Side-chain recognition at a nematode calpain domain

An arginine projects from a helix of the target, offering a binder both a charged tip and a long stem to pack against. The target is a peptidase C2 calpain domain-containing protein from Tylenchomorpha, possibly a single domain of it, and its partner is a 72-residue helical minibinder. All structures and binding outcomes here are computed, and none has been tested by experiment.

Target: MWNIKVPYKKSQKEAGEWRGPTAAGCGNDAAKGGREAYFKNPVYHIALEDGSDDNCLLVDLRGPKEYSVGFDLVQVSSFRNRPFERKDSGAFRPGFTFLQLDQVPGGVYALRPMTFVSGQEGPFIIRVQCSCNFSIKKIQ

Starting binder: QSDEIFVRPYLNSAEYYVEELGAGRISLAAFRAFRDHVRDSARANADRPDFARRLREIYRAMEASPVYRRAQ

This is the structural model for those sequences.
Amino acid sequence: MWNIKVPYKKSQKEAGEWRGPTAAGCGNDAAKGGREAYFKNPVYHIALEDGSDDNCLLVDLRGPKEYSVGFDLVQVSSFRNRPFERKDSGAFRPGFTFLQLDQVPGGVYALRPMTFVSGQEGPFIIRVQCSCNFSIKKIQ
Amino acid sequence: QSDEIFVRPYLNSAEYYVEELGAGRISLAAFRAFRDHVRDSARANADRPDFARRLREIYRAMEASPVYRRAQ
């Protein structure tokens, strides 16, 4: 059965970078901080405006083509305590990856861009598209 | 810390390598390099035996993949 998606209301790009301690990787390198490195990556909050709990959300991440890139998305809060299971972009892909979701509750979400390999420095661009208004803010 | 946060990058990337090999977008050598990286990572994490076991399972799944078996 084919579902008609709600049109995206807003699209926003947010530029960032992996540099020094924040070029941490996904926590798979014991020699470069092991699992603690995961927590050192840049983190962004995406705050969806209150209204619907049935939002469509697209997040993509673009970085250097030589890096396998990925991210995860974790709910920080919701307006009506709606559950949201941790999501990720799937495979770490060379230079570009994305996550497309339906039925996203209104609230605040933490987005963590990463490279598979620890120590890879360079710029990235996050793009967020959502069926509701939102803001995006770097928190670390 | 949940082991799942740290297993998922390997699991998801292994699935990606199988798909890419099946589509002819990566070489057999590239597939094998990632497979061997998973094995090496399991060995480097011997002090976490459940985690290392999960990584060895991913390695074995890549070896057992019908796509990989047909390609060699």
């Amino acid at each position: 059965m084919w579902n008609i998606k709600v049109p995206y209301k807003k699209s926003q790009k947010e530029a960032g970078e992996w540099r020094g301690p924040t070029a941490a990787g996904c926590g798979n390198d014991a020699a470069k901080g092991g699992r603690e490195a995961y927590f050192k990556n840049p983190v962004y909050h995406i705050a969806l405006e209150d209204g619907s709990d049935d939002n469509c959300l697209l997040v993509d991440l673009r970085g250097p083509k030589e890096y396998s890139v990925g991210f995860d998305l974790v709910q920080v809060s919701s307006f009506r305590n709606r559950p949201f299971e941790r999501k990720d972009s799937g495979a770490f892909r060379p230079g570009f990856t994305f996550l497309q979701l339906d039925q996203v509750p209104g609230g605040v979400y933490a987005l963590r861009p990463m490279t598979f390999v620890s120590g890879q420095e360079g710029p990235f661009i996050i793009r967020v598209q959502c069926s509701c208004n939102f803001s995006i803010k770097k928190i670390q | 810390q949940s082991d799942e946060i740290f297993v998922r990058p390997y699991l998801n990337s292994a699935e990606y390598y199988v798909e890419e090999l099946g589509a002819g977008r990566i070489s057999l050598a590239a597939f094998r390099a990632f497979r061997d990286h998973v094995r090496d990572s399991a060995r480097a994490n011997a002090d976490r035996p459940d985690f290392a076991r999960r990584l060895r399972e991913i390695y074995r799944a890549m070896e057992a993949s019908p796509v990989y078996r047909r390609a060699q």

That arginine, R35, meets binder residues D3, F6 and R48. The binder's first helix also runs past target Y38, D88 and F92, while its second reaches target F116. Each mutant is made from the best design so far, the incumbent, and compared with it.

The substitution R48->D is predicted to impair binding. In this binder loop, arginine lies against target R35 despite their like charges, whereas aspartate forms a salt bridge with it. Contacts shift elsewhere too: binder F6 trades target G27 for F39, binder Y10 leaves target F116, and binder R8 nears the like-charged target R86. These shifts may outweigh the new bridge.

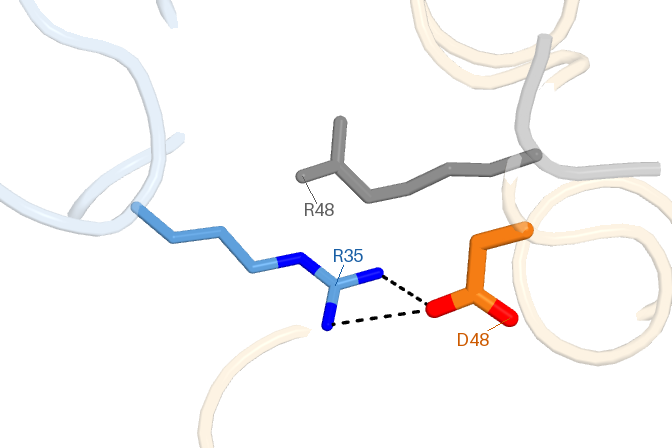
R48->D beside target R35, with the old side chain gray, the new one orange and target residues blue. Each close-up shows one of several predicted models, with close polar atoms joined by dashes; some don't hold up in repeat predictions, and the text doesn't count them.

Together, F6->L and F51->M come out far behind in the prediction. Binder F6 had rested on target G27, R35 and Y38, while F51 in the third helix only grazed R35. The mutant has no reliable docked structure. Losing the F6 ring is a plausible cause, but the substitutions are not tested separately.

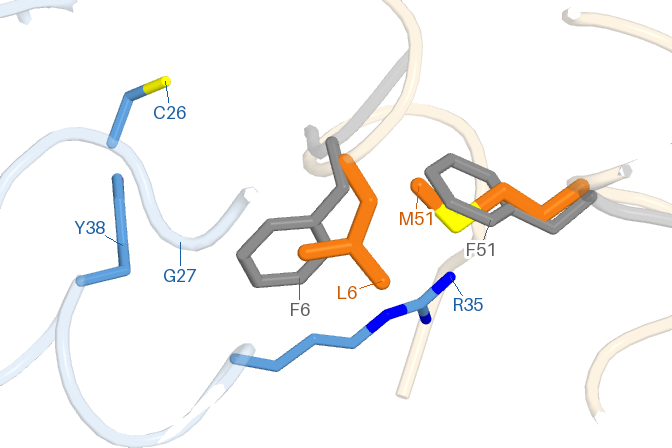
F6->L and F51->M laid onto the earlier pose, with target C26, G27, R35 and Y38.

With F51->Y, predicted binding is improved. Tyrosine keeps the ring and adds a hydroxyl, yet it only brushes target R35, as phenylalanine did, so the contacts leave the gain unexplained. This mutant becomes the incumbent.

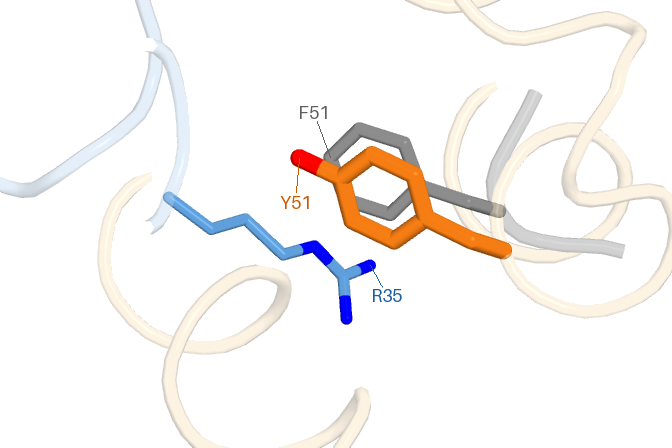
F51->Y near target R35.

The pair P9->K and S13->Q, both in the first helix, is computed to be favorable. Proline lay against target C26, F92 and F116; lysine lies along C26, Y38, F92 and M114 and forms a salt bridge with target D72. Serine scarcely reached target A91, F92 and F116; glutamine packs against all three and hydrogen-bonds to the F92 backbone. Binder Y51 also settles onto target R35, though binder Y10 and N12 lose contact with target F116 and D88, respectively. The longer side chains probably fill the site better, and both are carried forward.

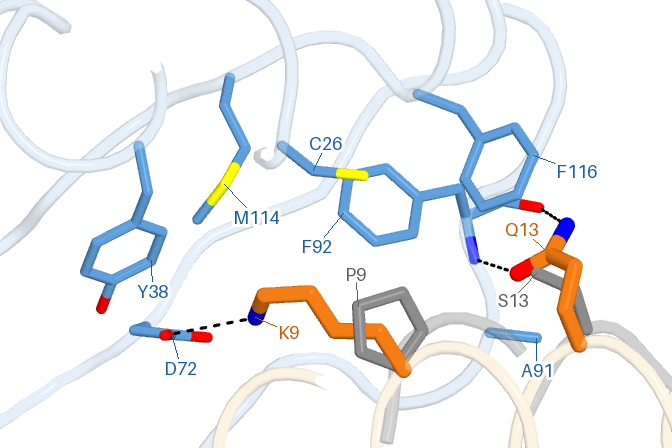
P9->K and S13->Q among target C26, Y38, D72, A91, F92, M114 and F116.

D40->E leaves predicted binding essentially unchanged. Neither acid makes lasting contact with the target from this second-helix position, and the incumbent stays.

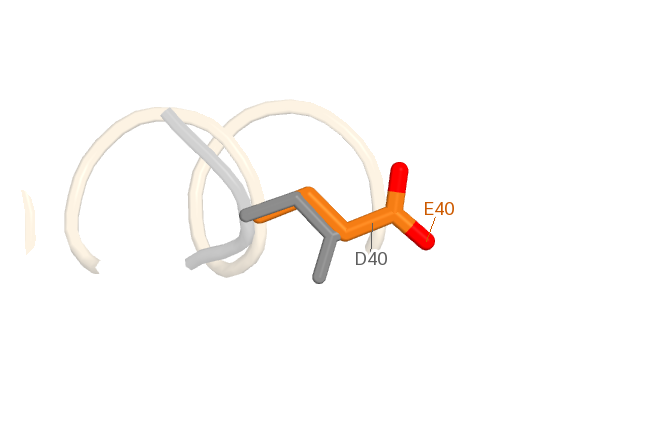
D40->E, with no target residue close enough to draw.

For K9->E, the predicted effect is strongly negative. The lysine's hydrocarbon stem and its bridge to target D72 give way to a shorter, acidic side chain, and no binding mode is modelled with confidence. Repulsion from D72 is a likely reason.

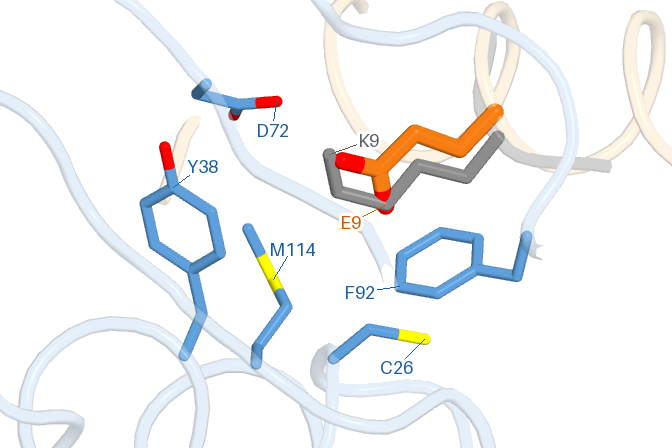
K9->E laid onto the earlier pose, with target C26, Y38, D72, F92 and M114.

H37->N is predicted to improve binding. In the incumbent, this second-helix histidine makes only glancing contact with target N28. Asparagine hydrogen-bonds to both the side chain and the backbone of that loop residue, suggesting that a compact amide suits the local geometry. The mutant takes over as incumbent.

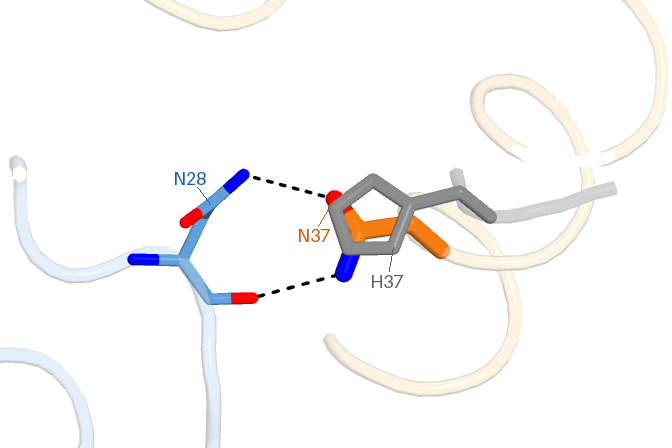
H37->N beside target N28.

Y51->R comes out far behind in the prediction. The tyrosine lay against target R35; the arginine instead pairs with target D29, and the binder adopts a different pose. A positive charge in place of a ring beside R35 may disfavor the original arrangement.

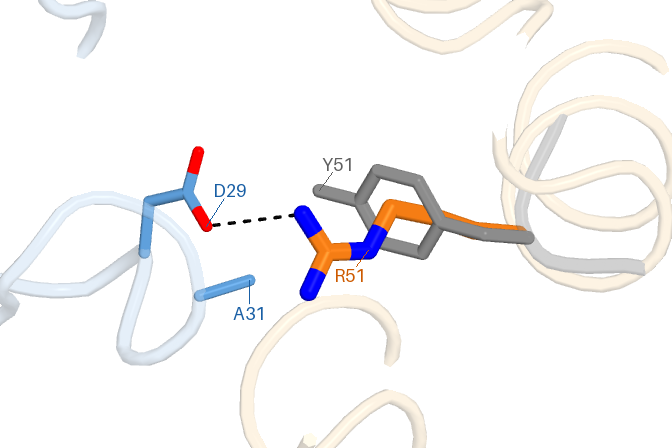
Y51->R with target D29 and A31, the old binder laid onto the new pose.

R48->Q makes no appreciable difference to predicted binding and is not retained. Glutamine replaces packing and like-charge proximity with a hydrogen bond to target R35. Since aspartate also failed to help, repulsion here does not appear to be what limits the design.

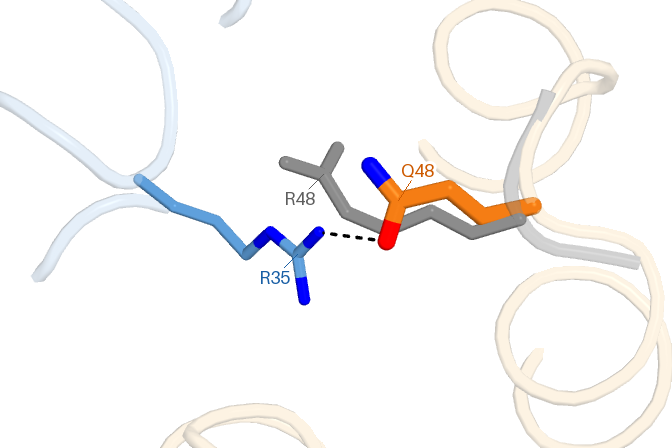
R48->Q beside target R35.

Reverting Q13->S is computed to be highly unfavorable. Serine is too short to reproduce the glutamine's packing on target A91, F92 and F116 or its backbone hydrogen bond, and the docking becomes uncertain. Earlier designs tolerated serine alongside P9, so the K9 arrangement seems to depend on Q13.

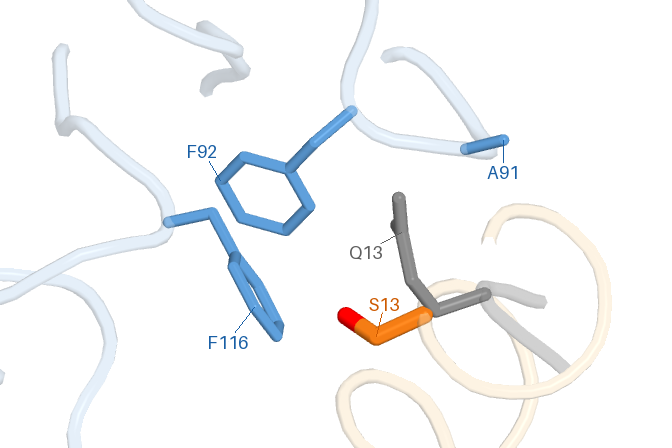
Q13->S with target A91, F92 and F116.

With I5->S and Y51->R combined, predicted binding is greatly reduced. Binder I5 had packed against target Y38 and R86, whereas serine holds no steady contact. R51 again leaves target R35 for D29 in an altered pose. Because Y51->R does comparable harm alone, the serine's share is unknown.

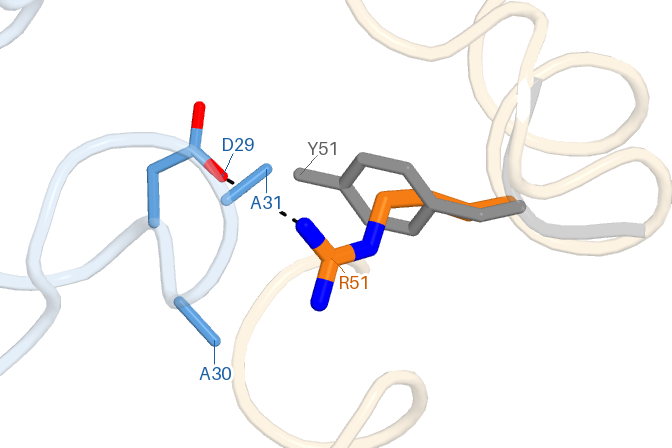
Y51->R with target D29, A30 and A31, the old binder laid onto the new pose.

The predicted effect of S2->R is neutral. Both side chains merely skim target R35 from the start of the first helix, and the incumbent keeps its serine.

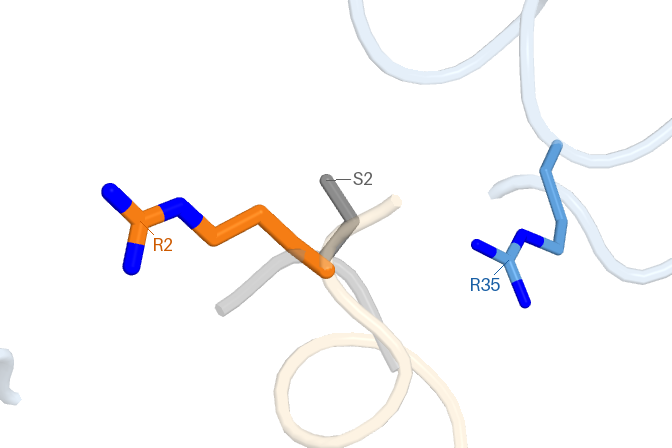
S2->R near target R35.

Q13->L is predicted to impair binding severely. Leucine could in principle pack against target F92 and F116, but it lacks the amide that bonds to the F92 backbone, and the model finds no convincing placement for the binder. Nonpolar bulk alone appears insufficient.

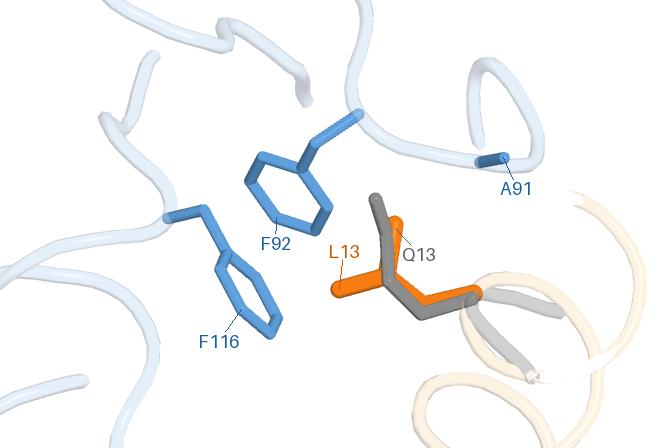
Q13->L laid onto the earlier pose, with target A91, F92 and F116.

D3->Y comes out behind in the prediction. The first-helix aspartate's salt bridge to target R35 is replaced by ring packing. Binder R48 loses its contact with R35, while binder F6, Y10 and N45 gain contacts with target G27, N28 and R35, respectively. These gains apparently do not make up for losing a small polar partner for the arginine.

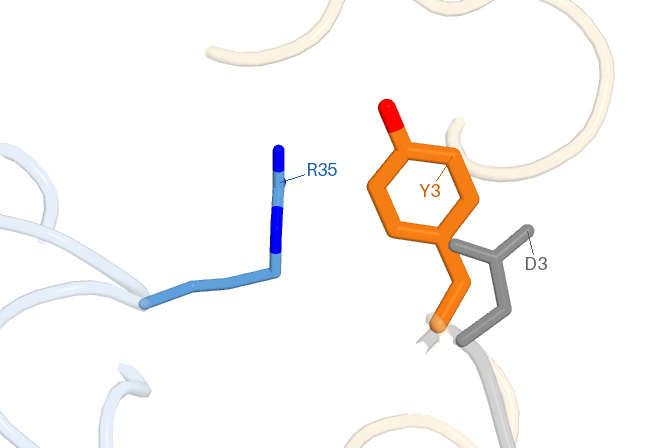
D3->Y beside target R35.

For Q13->M, predicted binding is sharply reduced. The binder shifts to another pose, in which methionine has no stable target contact. Methionine has roughly glutamine's reach without its amide, so, taken with serine and leucine, it suggests that this position needs both length and hydrogen bonding.

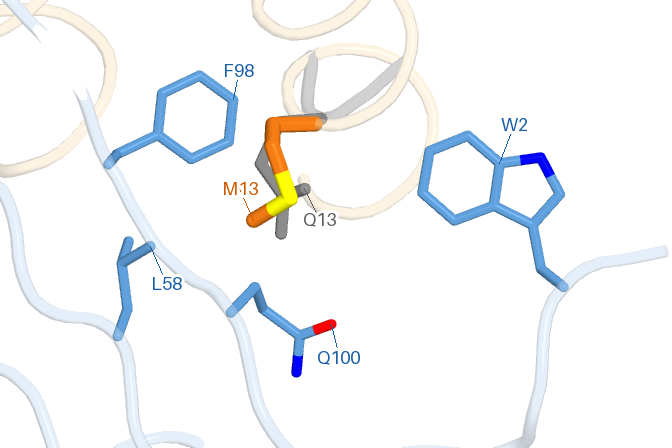
Q13->M with target W2, L58, F98 and Q100, the old binder laid onto the new pose.

I5->H is computed to be unfavorable. Histidine keeps the contact with target Y38 but swaps packing on target R86 for a hydrogen bond, and binder Q13 loses touch with target A91. The branched, nonpolar isoleucine may seat the helix better.

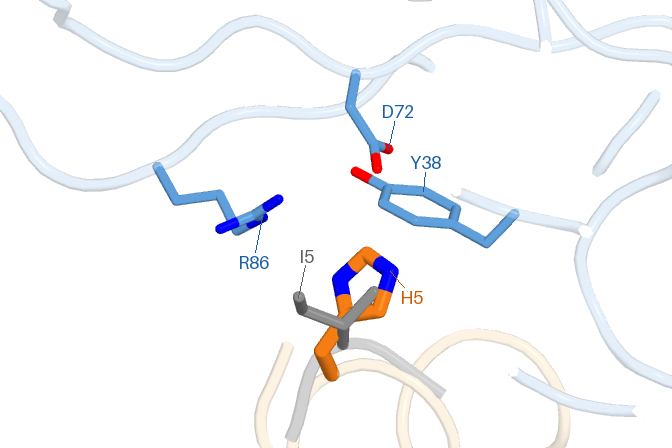
I5->H among target Y38, D72 and R86.

The predicted effect of F6->T with R8->V is strongly negative. These small side chains replace a ring lying on target R35 and Y38 and an arginine bridged to target D88, and the complex can no longer be modelled confidently. Either loss could be responsible.

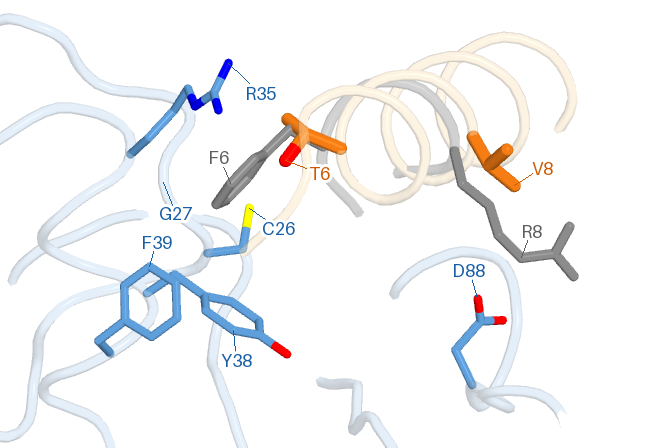
F6->T and R8->V laid onto the earlier pose, with target residues including R35, Y38 and D88.

With D3->N, predicted binding is about unchanged, so the aspartate stays. A hydrogen bond to target R35 replaces the salt bridge. Set beside the tyrosine result, this suggests that a compact polar group matters more here than a full charge.

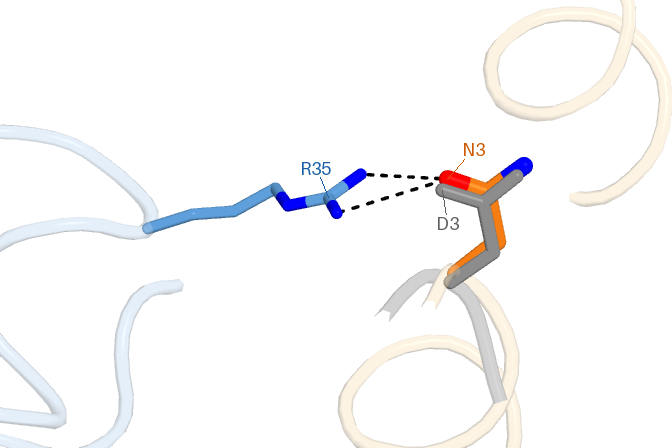
D3->N beside target R35.

The best design overall carries P9->K, S13->Q, H37->N and F51->Y. It comes out far ahead of the starting binder in the prediction, with a confidently modelled interface.

Final binder: QSDEIFVRKYLNQAEYYVEELGAGRISLAAFRAFRDNVRDSARANADRPDYARRLREIYRAMEASPVYRRAQ

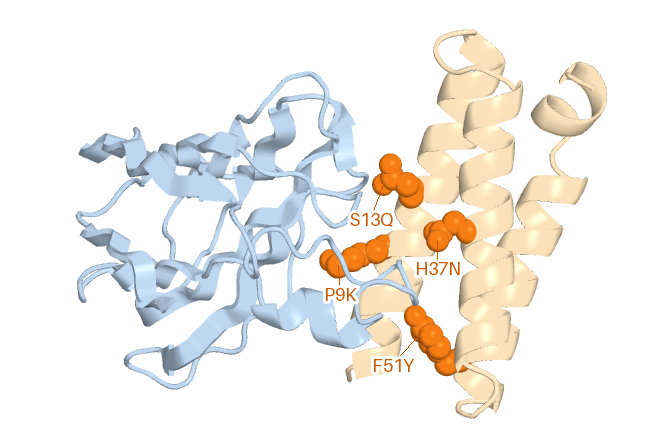
The final complex, with the target pale blue, the binder pale orange and side chains that differ from the start as orange spheres.

The predictions favor a binder whose first helix carries most of the interface. Position 9 calls for a long, positive side chain that crosses target Y38 and F92 to reach D72, and position 13 for a glutamine that bonds to the F92 backbone. A branched nonpolar residue at 5 suits target Y38 and R86, and an asparagine at 37 suits target N28. Around target R35, the preference is for a small polar residue at 3 and a tyrosine at 51. Binder F6 and R8 are worth keeping, although neither is tested alone, while positions 2, 40 and 48 show some latitude.

The predictions disfavor an acid at 9 or 48, a short or nonpolar residue at 13, a bulky ring at 3, histidine at 5 and arginine at 51. On this surface, a new salt bridge or hydrogen bond seems to pay only when the surrounding packing largely holds.